Side-Chain Choice in an Antibody Against a DUF7079 Protein

A surface that mixes hydrophobic groups with carboxylates poses a chemical problem: a binder must cover the former without stripping the latter of water and leaving them unpaired. The site considered here, on a DUF7079 domain-containing protein from Pseudomonadaceae, presented this mixture across its helices and a glycine-containing loop. The binder was an antibody Fv. All structures and binding effects described below were computed, and none was measured.

Target sequence: MNDPARESVWLALSELWLDTELDEGGRAAIAGILSISGFSVDELDAIYRLEVAPVVWSNTWVTAGVWDGFDPDWLFEACRRNQQRRHSLWHRGRCRLLRRAMTAAVEKDWRKIRAQL

Starting antibody: VH: EVQLVESGGGLVQPGGSLRLSCAASGFNLSFYNMNWVRQAPGKGLEWVGEILLLVKGGTTHYAESVKGRFTISRDDSKNSLYLQMNSLKTEDTAVYYCARMQKPKPPYPDDLPSLDPWGQGTTVTVSS VL: DIVMTQTPLSLSVTPGQPASISCKSSQSFDGPMKSLYINWVLQKPGQSPQRLIYEASKRASGVPDRFSGSGSGTDFTLKISRVEAEDVGVYYCMQLLSLYTFGQGTKLEIK

Predicted structure:
């Protein structure tokens, strides 16, 4: 079942983990998409932590990661699996345990984006 | 499943204008870079230009032969891509295709472009 | 602009025999990433172009394993191990590294 608003959020959030530097324009483009998504800031933060980060976080730990964008079909399928299990104690526990590994490299940019919402 | 359909081709005089449309189905056009490619009668393929996906700001790039005369745009609410062609010349006569840019899947190191799918094409004829 | 030059421009092949198409670029695609911007496209008679090979050597979905792509630097090759009647059409190489460009095309015909 497709959810265009959530898919747009998944794609926009995944930009944080690309192997390239995010400038002010890039952060504004992400914020623009998130601001019209219809999700609250708290829900966007949950999607960031529980649905997107677990899919793409390793990209910041490789020498030559994806730098221009993740494949939407692949990203959405993986994020949808995490959405379906976001209330699982195992999934939430894993995300909490690995939070620094998943988000530390991108948290500064995420904080700047959230300030624009 | 995934499909692109061009329309809006026709006969136009030199110096005239024409707007082509490309309707996407089976995928959300706003998530992909989109391209226009043309083929003059009896000739090979020539890239015309691109528009980047929405999260990249929708930036456009053009082949030198059309820069300043052609404008690519999209309407995400209609899931459609457009090519506005102005100051048309006889050498712009061609079949015009739209094509979607495919991106690689992790763990591959780069976004590696390829064009898939292609539309069926729409014919533009520039003559008096 | 990067110029892509194909040879031959026309090829007539007996069914079941191999075919080979060469594509040479005006600039080197040195390095592990740059050669992966080479694509091959097939345009069958009366049809729109379709993706055949991407990342220099990967077959698109539905492309038979008799098609193979290879090459690096300035020299790239598309090979068909056993040409079949359905393979007729015009084959284009293209580069998507810088302001995308196509080769002139190679028309494949059956003898």
């Amino acid at each position: 079942m497709n959810d265009p608003a959530r898919e747009s959020v998944w794609l926009a959030l995944s930009e944080l983990w690309l192997d390239t530097e995010l400038d002010e324009g890039g952060r504004a483009a992400i914020a623009g998409i998130l601001s019209i998504s219809g999700f609250s800031v708290d829900e966007l933060d949950a999607i960031y932590r529980l649905e997107v980060a677990p899919v793409v976080w390793s990209n910041t730990w490789v020498t030559a990661g994806v730098w221009d964008g993740f494949d939407p079909d692949w990203l959405f399928e993986a994020c949808r699996r995490n959405q379906q299990r976001r209330h699982s104690l195992w999934h939430r526990g894993r995300c909490r345990l690995l939070r620094r590994a998943m988000t530390a490299a991108v948290e500064k940019d995420w904080r700047k984006i959230r300030a624009q919402l | 499943e995934v499909q692109l359909v061009e329309s809006g081709g026709g006969l136009v005089q030199p110096g005239g204008s024409l707007r082509l449309s490309c309707a996407a189905s089976g995928f959300n056009l706003s998530f992909y870079n989109m391209n226009w490619v043309r083929q003059a009668p009896g000739k090979g393929l020539e890239w015309v230009g691109e528009i980047l996906l929405l999260v990249k700001g929708g930036t456009t790039h053009y082949a030198e032969s059309v820069k300043g005369r052609f404008t690519i745009s999209r309407d995400d609410s209609k899931n459609s891509l457009y090519l506005q062609m102005n100051s048309l010349k006889t050498e712009d006569t061609a079949v015009y295709y739209c094509a979607r840019m495919q991106k690689p899947k992790p763990p591959y190191p780069d976004d590696l472009p390829s064009l898939d799918p292609w539309g069926q094409g729409t014919t533009v004829t520039v003559s008096s | 602009d990067i110029v892509m030059t194909q040879t031959p421009l026309s090829l007539s092949v007996t069914p079941g025999q191999p075919a080979s198409i060469s594509c040479k670029s005006s600039q080197s695609f040195d390095g592990p990433m740059k050669s992966l911007y080479i694509n091959w496209v097939l345009q069958k008679p009366g049809q729109s172009p379709q993706r055949l090979i991407y990342e220099a050597s990967k077959r698109a979905s539905g492309v038979p394993d008799r098609f193979s792509g290879s090459g690096s630097g300035t020299d790239f090759t598309l090979k068909i191990s056993r040409v079949e009647a359905e393979d007729v059409g015009v084959y284009y190489c293209m580069q998507l590294l810088s302001l995308y460009t196509f080769g002139q095309g190679t028309k494949l015909e059956i003898k």

Residues were numbered sequentially along each chain, not by an antibody convention. Each mutant was compared with its parent, the best design at that point.

1. Heavy-chain Phe31→Met replaced a CDR-H1 ring that lay against target Glu7, Ser8, Leu11, Pro72 and Phe76. The mutant's predicted affinity sank far below the parent's. No reliable bound structure emerged, and phenylalanine was retained. A flexible thioether probably could not replace a flat, rigid ring in this largely hydrophobic patch.

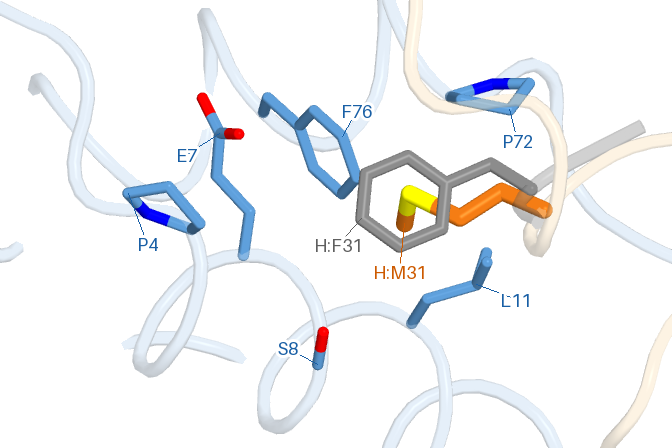
Heavy-chain Phe31→Met is overlaid on the parent's pose near target Leu11, Pro72 and Phe76, with the old side chain gray, the new one orange and target residues blue. In every panel, a dashed line is a polar contact in that particular model; the description keeps to bonds found in a majority of the models.

2. Heavy-chain Tyr108→Ser removed a CDR-H3 ring that only grazed target Val66. Computed binding went up, and the mutant became the parent. Serine made no lasting contact, but heavy-chain Asp111 now rested against target Val66. Removing a bulky, little-used side chain may have let the loop settle closer.

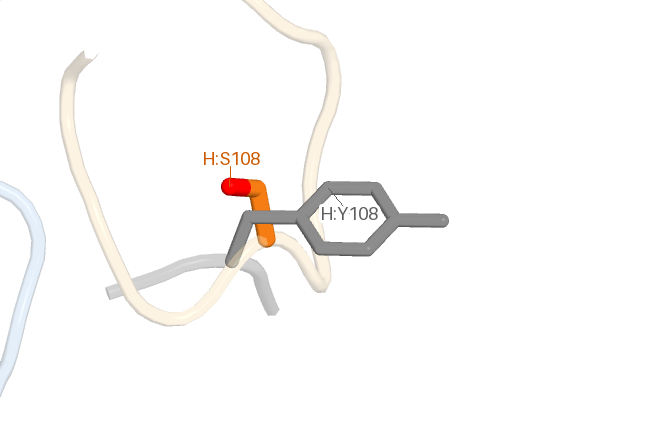
Heavy-chain Tyr108→Ser is shown, with no target residue near enough to draw.

3. Heavy-chain Leu54→Asp + Val55→Lys put charges into CDR-H2. Both original residues touched target Ile33, and the valine also met Ala12 and Glu15. Once these mutations were introduced, the antibody was predicted to bind far more weakly, and they were dropped. The complex could not be modelled with confidence. Burying charge against isoleucine and alanine plausibly cost more than any pairing with the glutamate could repay.

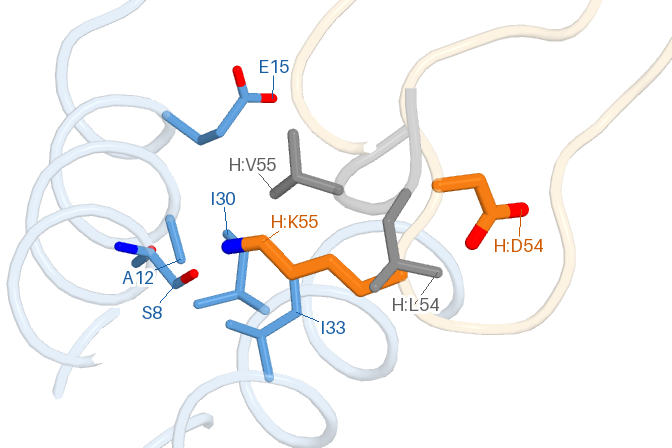
Heavy-chain Leu54→Asp + Val55→Lys is overlaid on the parent's pose beside target Ala12, Glu15 and Ile33.

4. Heavy-chain Asp111→Phe + light-chain Tyr37→Leu altered CDR-H3 and CDR-L1. The aspartate touched target Val66 and Asp68 and, despite the nearby like charge, hydrogen-bonded to the backbone of Asp68 and Gly69; the tyrosine brushed target Trp67. Expected affinity decreased sharply, so the parent stood. No dependable pose was found. Phenylalanine's inability to make those hydrogen bonds was a possible cause, although neither mutation was tested alone.

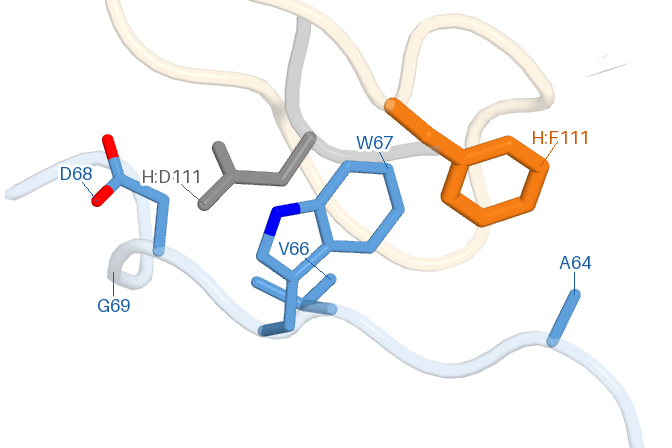
Heavy-chain Asp111→Phe is shown with target Val66, Trp67, Asp68 and Gly69.

5. Heavy-chain Pro109→Val + light-chain Tyr37→Val changed residues with only glancing contacts, the proline to target Ala64 and Gly65 and the tyrosine to target Trp67. This mutant's modelled affinity fell below the parent's, and it was set aside. Its placement was uncertain. Such light contacts explained little, though the proline ring may have helped shape CDR-H3.

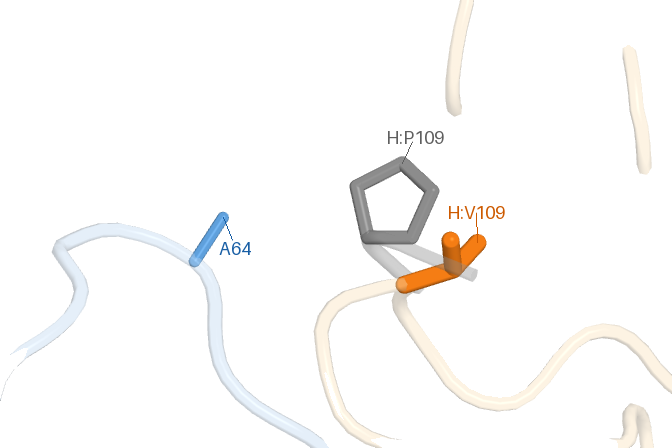
Heavy-chain Pro109→Val appears beside target Ala64.

6. Heavy-chain Val55→Pro + Pro104→Leu replaced the valine lying against target Ala12, Glu15 and Ile33 and a proline that skimmed target Asp71. Predicted binding went down, and the parent was kept. The new proline preserved the valine's contacts and reached target Leu11, as did heavy-chain Leu53, while the new leucine still only skimmed the aspartate. However, heavy-chain Asp111 lost its hydrogen bond to the backbone of target Gly69, suggesting that a disturbed CDR-H3 outweighed the added packing.

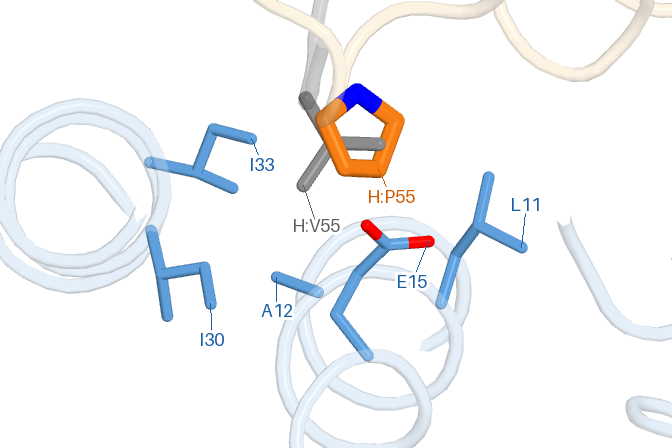
Heavy-chain Val55→Pro is shown among target Leu11, Ala12, Glu15 and Ile33.

7. Heavy-chain Val55→Ala + light-chain Tyr37→Lys shortened the same valine and replaced the tyrosine bordering target Trp67. With both in place, the antibody became a tighter binder in the model and served as the next parent. Of the valine's contacts, alanine kept only target Glu15, and the lysine scarcely reached the tryptophan. Elsewhere, heavy-chain Leu53 met target Leu11, and heavy-chain Pro107 met target Phe70 and Trp74. A smaller side chain may have allowed closer seating, but either mutation could have been responsible.

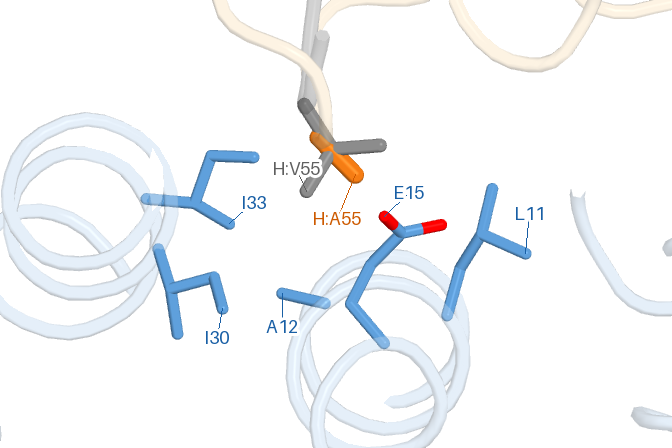
Heavy-chain Val55→Ala is shown among target Leu11, Ala12, Glu15 and Ile33.

8. Heavy-chain Phe31→Ser + Pro107→Asn substituted polar groups for the ring covering the target patch around Leu11, Pro72 and Phe76 and for the proline against target Phe70 and Trp74. Computed affinity decreased greatly relative to the parent, and the pair was discarded. No credible complex was obtained, probably because hydrophobic packing was removed from both patches.

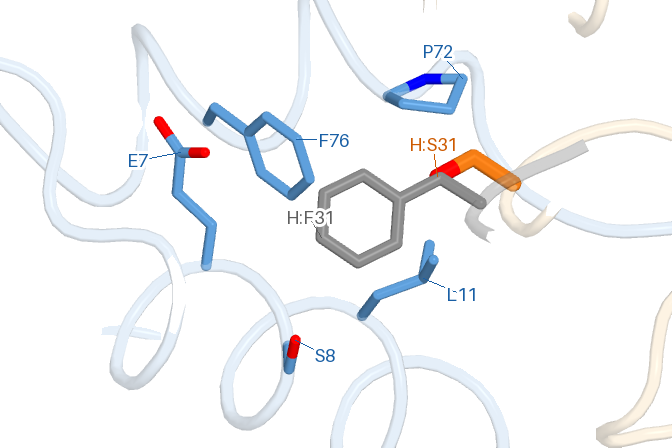
Heavy-chain Phe31→Ser appears with target Glu7, Ser8, Leu11, Pro72 and Phe76.

9. Heavy-chain Leu53→Val + Pro104→Tyr changed the leucine touching target Leu11 and the proline at the edge of target Asp71. The mutant's predicted affinity dropped far below that of the parent, which was retained. Tyrosine lay against target Val66 and Phe70 and formed backbone-to-backbone hydrogen bonds with Gly69 and Asp71, but valine made no stable contact. Heavy-chain Phe31 lost target Ser8, heavy-chain Pro107 lost target Phe70, and heavy-chain Lys105 lost its salt bridge to target Asp73. The new contacts apparently came at the expense of more valuable ones.

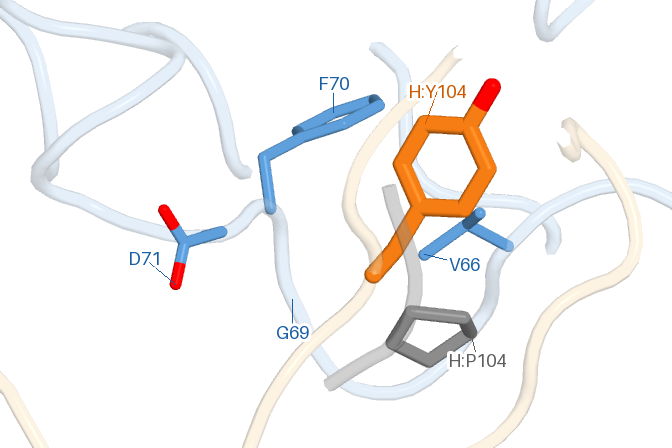
Heavy-chain Pro104→Tyr is shown near target Val66, Gly69, Phe70 and Asp71, with the parent overlaid on the mutant's pose.

10. Heavy-chain Lys103→Arg + light-chain Pro32→Ser replaced a lysine that formed a salt bridge with target Asp68 and touched Gly69 and Asp71, together with a proline lacking steady contact. Modelled binding went up, and both mutations were carried forward. Arginine preserved the lysine's interactions, packed against target Asp68 and hydrogen-bonded to its backbone, while heavy-chain Ala55 lost target Glu15. The guanidinium group's additional hydrogen-bond donors offered a likely reason, though a light-chain contribution was not excluded.

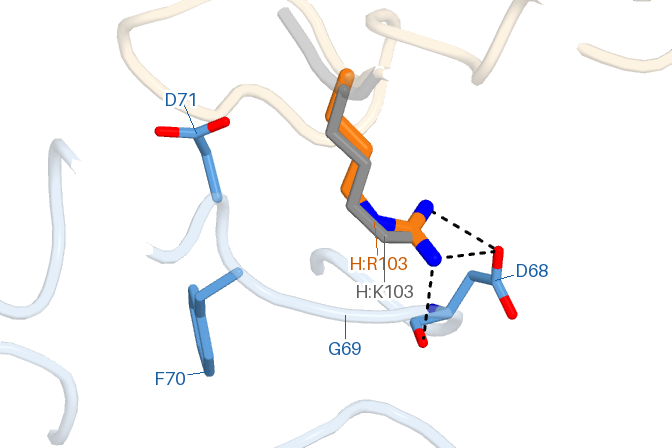
Heavy-chain Lys103→Arg appears beside target Asp68, Gly69, Phe70 and Asp71.

11. Heavy-chain Phe31→Met was tested in the new parent, where the ring still touched target Glu7, Ser8, Leu11, Pro72 and Phe76. Once methionine was introduced, the antibody became a far weaker binder by prediction, with no trustworthy pose. Phenylalanine stayed; the intervening mutations had apparently not relieved the need for its ring.

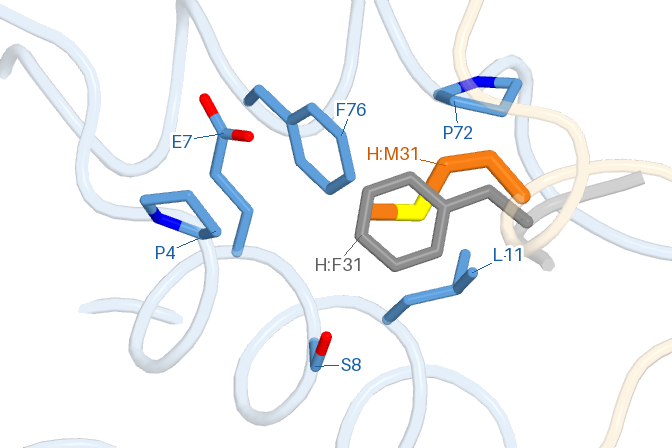
Heavy-chain Phe31→Met is shown with target Glu7, Ser8, Leu11, Pro72 and Phe76.

12. Heavy-chain Gln102→Ser + Arg103→Pro replaced a glutamine hydrogen-bonded to target Asp71 and the arginine engaging target Asp68, Gly69 and Asp71. Expected affinity increased, and this mutant became the parent. Serine had no persistent contact, while proline rested on target Phe70 and Asp71. The original residues' hydrogen bonds and salt bridge disappeared, and heavy-chain Leu53 and Leu54 lost target Leu11 and Ile33, respectively. Contacts alone did not explain the gain, but proline may have stiffened the loop in a suitable shape.

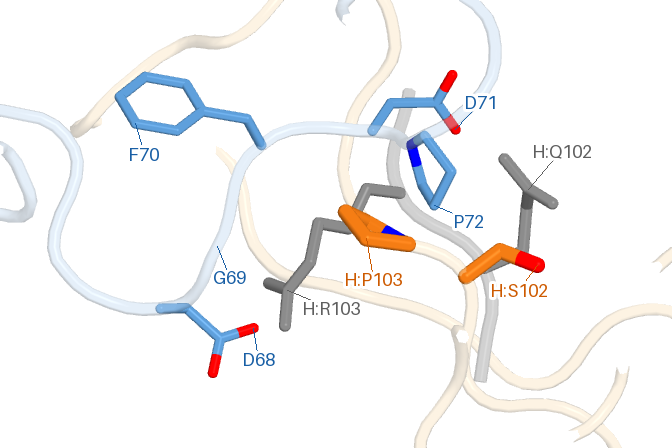
Heavy-chain Gln102→Ser + Arg103→Pro appears alongside target Asp68 through Pro72.

13. Heavy-chain Ala55→Met + Ser108→Met enlarged an alanine that now touched target Ala12 and Glu15 and a serine that grazed target Val66. Predicted binding went down steeply, and neither mutation was kept. Heavy-chain Met55 additionally reached target Leu11, heavy-chain Met108 found no steady partner, and heavy-chain Lys56 lost its packing against target Glu15. Added bulk at either position may have crowded neighboring residues.

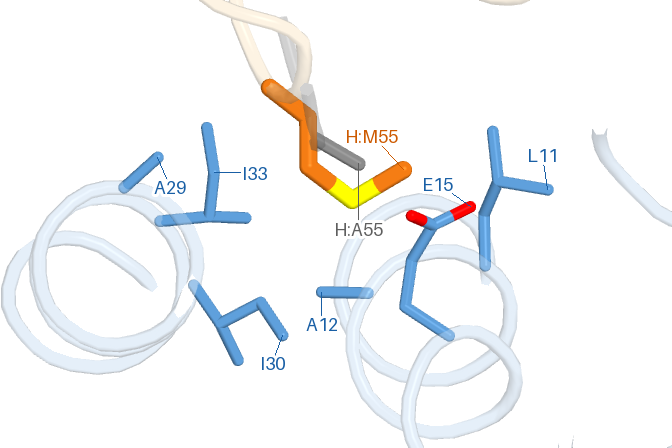
Heavy-chain Ala55→Met is shown among target Leu11, Ala12, Glu15 and Ile33.

14. Heavy-chain Tyr32→Leu + Pro106→Thr changed a tyrosine resting on target Pro72 and a proline just reaching target Trp74. With these mutations, the antibody was computed to bind much more weakly, and the parent remained. Leucine kept the tyrosine's contact, threonine packed against the tryptophan, and heavy-chain Leu54 regained target Ile33. These contacts did not account for the decline; lost aromatic surface or loop rigidity might have.

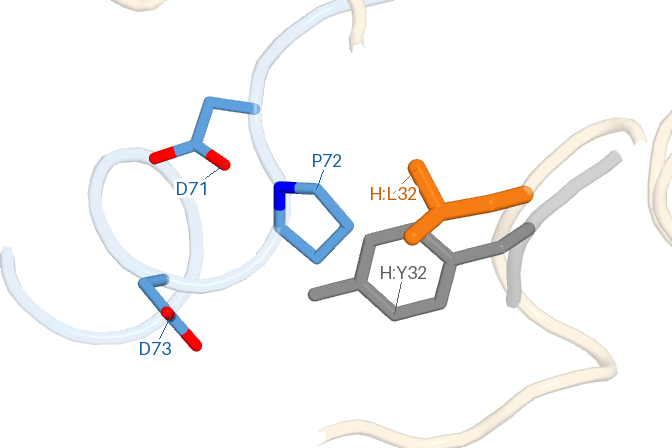
Heavy-chain Tyr32→Leu appears beside target Asp71, Pro72 and Asp73.

The best design overall was mutant 12, which had a confidently modelled interface and was predicted to bind far better than the starting antibody. It carried heavy-chain Val55→Ala + Gln102→Ser + Lys103→Pro + Tyr108→Ser and light-chain Pro32→Ser + Tyr37→Lys.

Final antibody: VH: EVQLVESGGGLVQPGGSLRLSCAASGFNLSFYNMNWVRQAPGKGLEWVGEILLLAKGGTTHYAESVKGRFTISRDDSKNSLYLQMNSLKTEDTAVYYCARMSPPKPPSPDDLPSLDPWGQGTTVTVSS VL: DIVMTQTPLSLSVTPGQPASISCKSSQSFDGSMKSLKINWVLQKPGQSPQRLIYEASKRASGVPDRFSGSGSGTDFTLKISRVEAEDVGVYYCMQLLSLYTFGQGTKLEIK

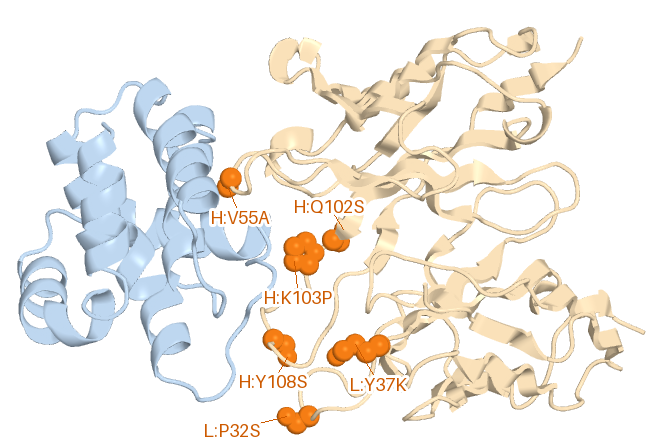
The final complex is shown with the target pale blue, the antibody pale orange and side chains that differ from the start as orange spheres.

The predictions favored an interface carried by the heavy chain. The clearest preference was for an aromatic ring at heavy-chain position 31, against target Leu11, Pro72 and Phe76, with heavy-chain Tyr32 alongside. In CDR-H3, compact, rigid prolines suited the surface: Pro103 met target Phe70 and Asp71, Pro107 met target Phe70 and Trp74, and Pro109 met target Ala64 and Gly65. Heavy-chain Lys56 and Lys105 supplied positive partners for target Glu15 and Asp73, respectively, although neither lysine was varied. Small residues were favored at heavy-chain positions 55 and 108.

On the less certain evidence of paired mutations, the predictions argued against charge at heavy-chain positions 54 and 55, a hydrophobic replacement for heavy-chain Asp111, and removal of the CDR-H3 prolines. They also disfavored bulky substitutions that gained contacts by disturbing those already in place.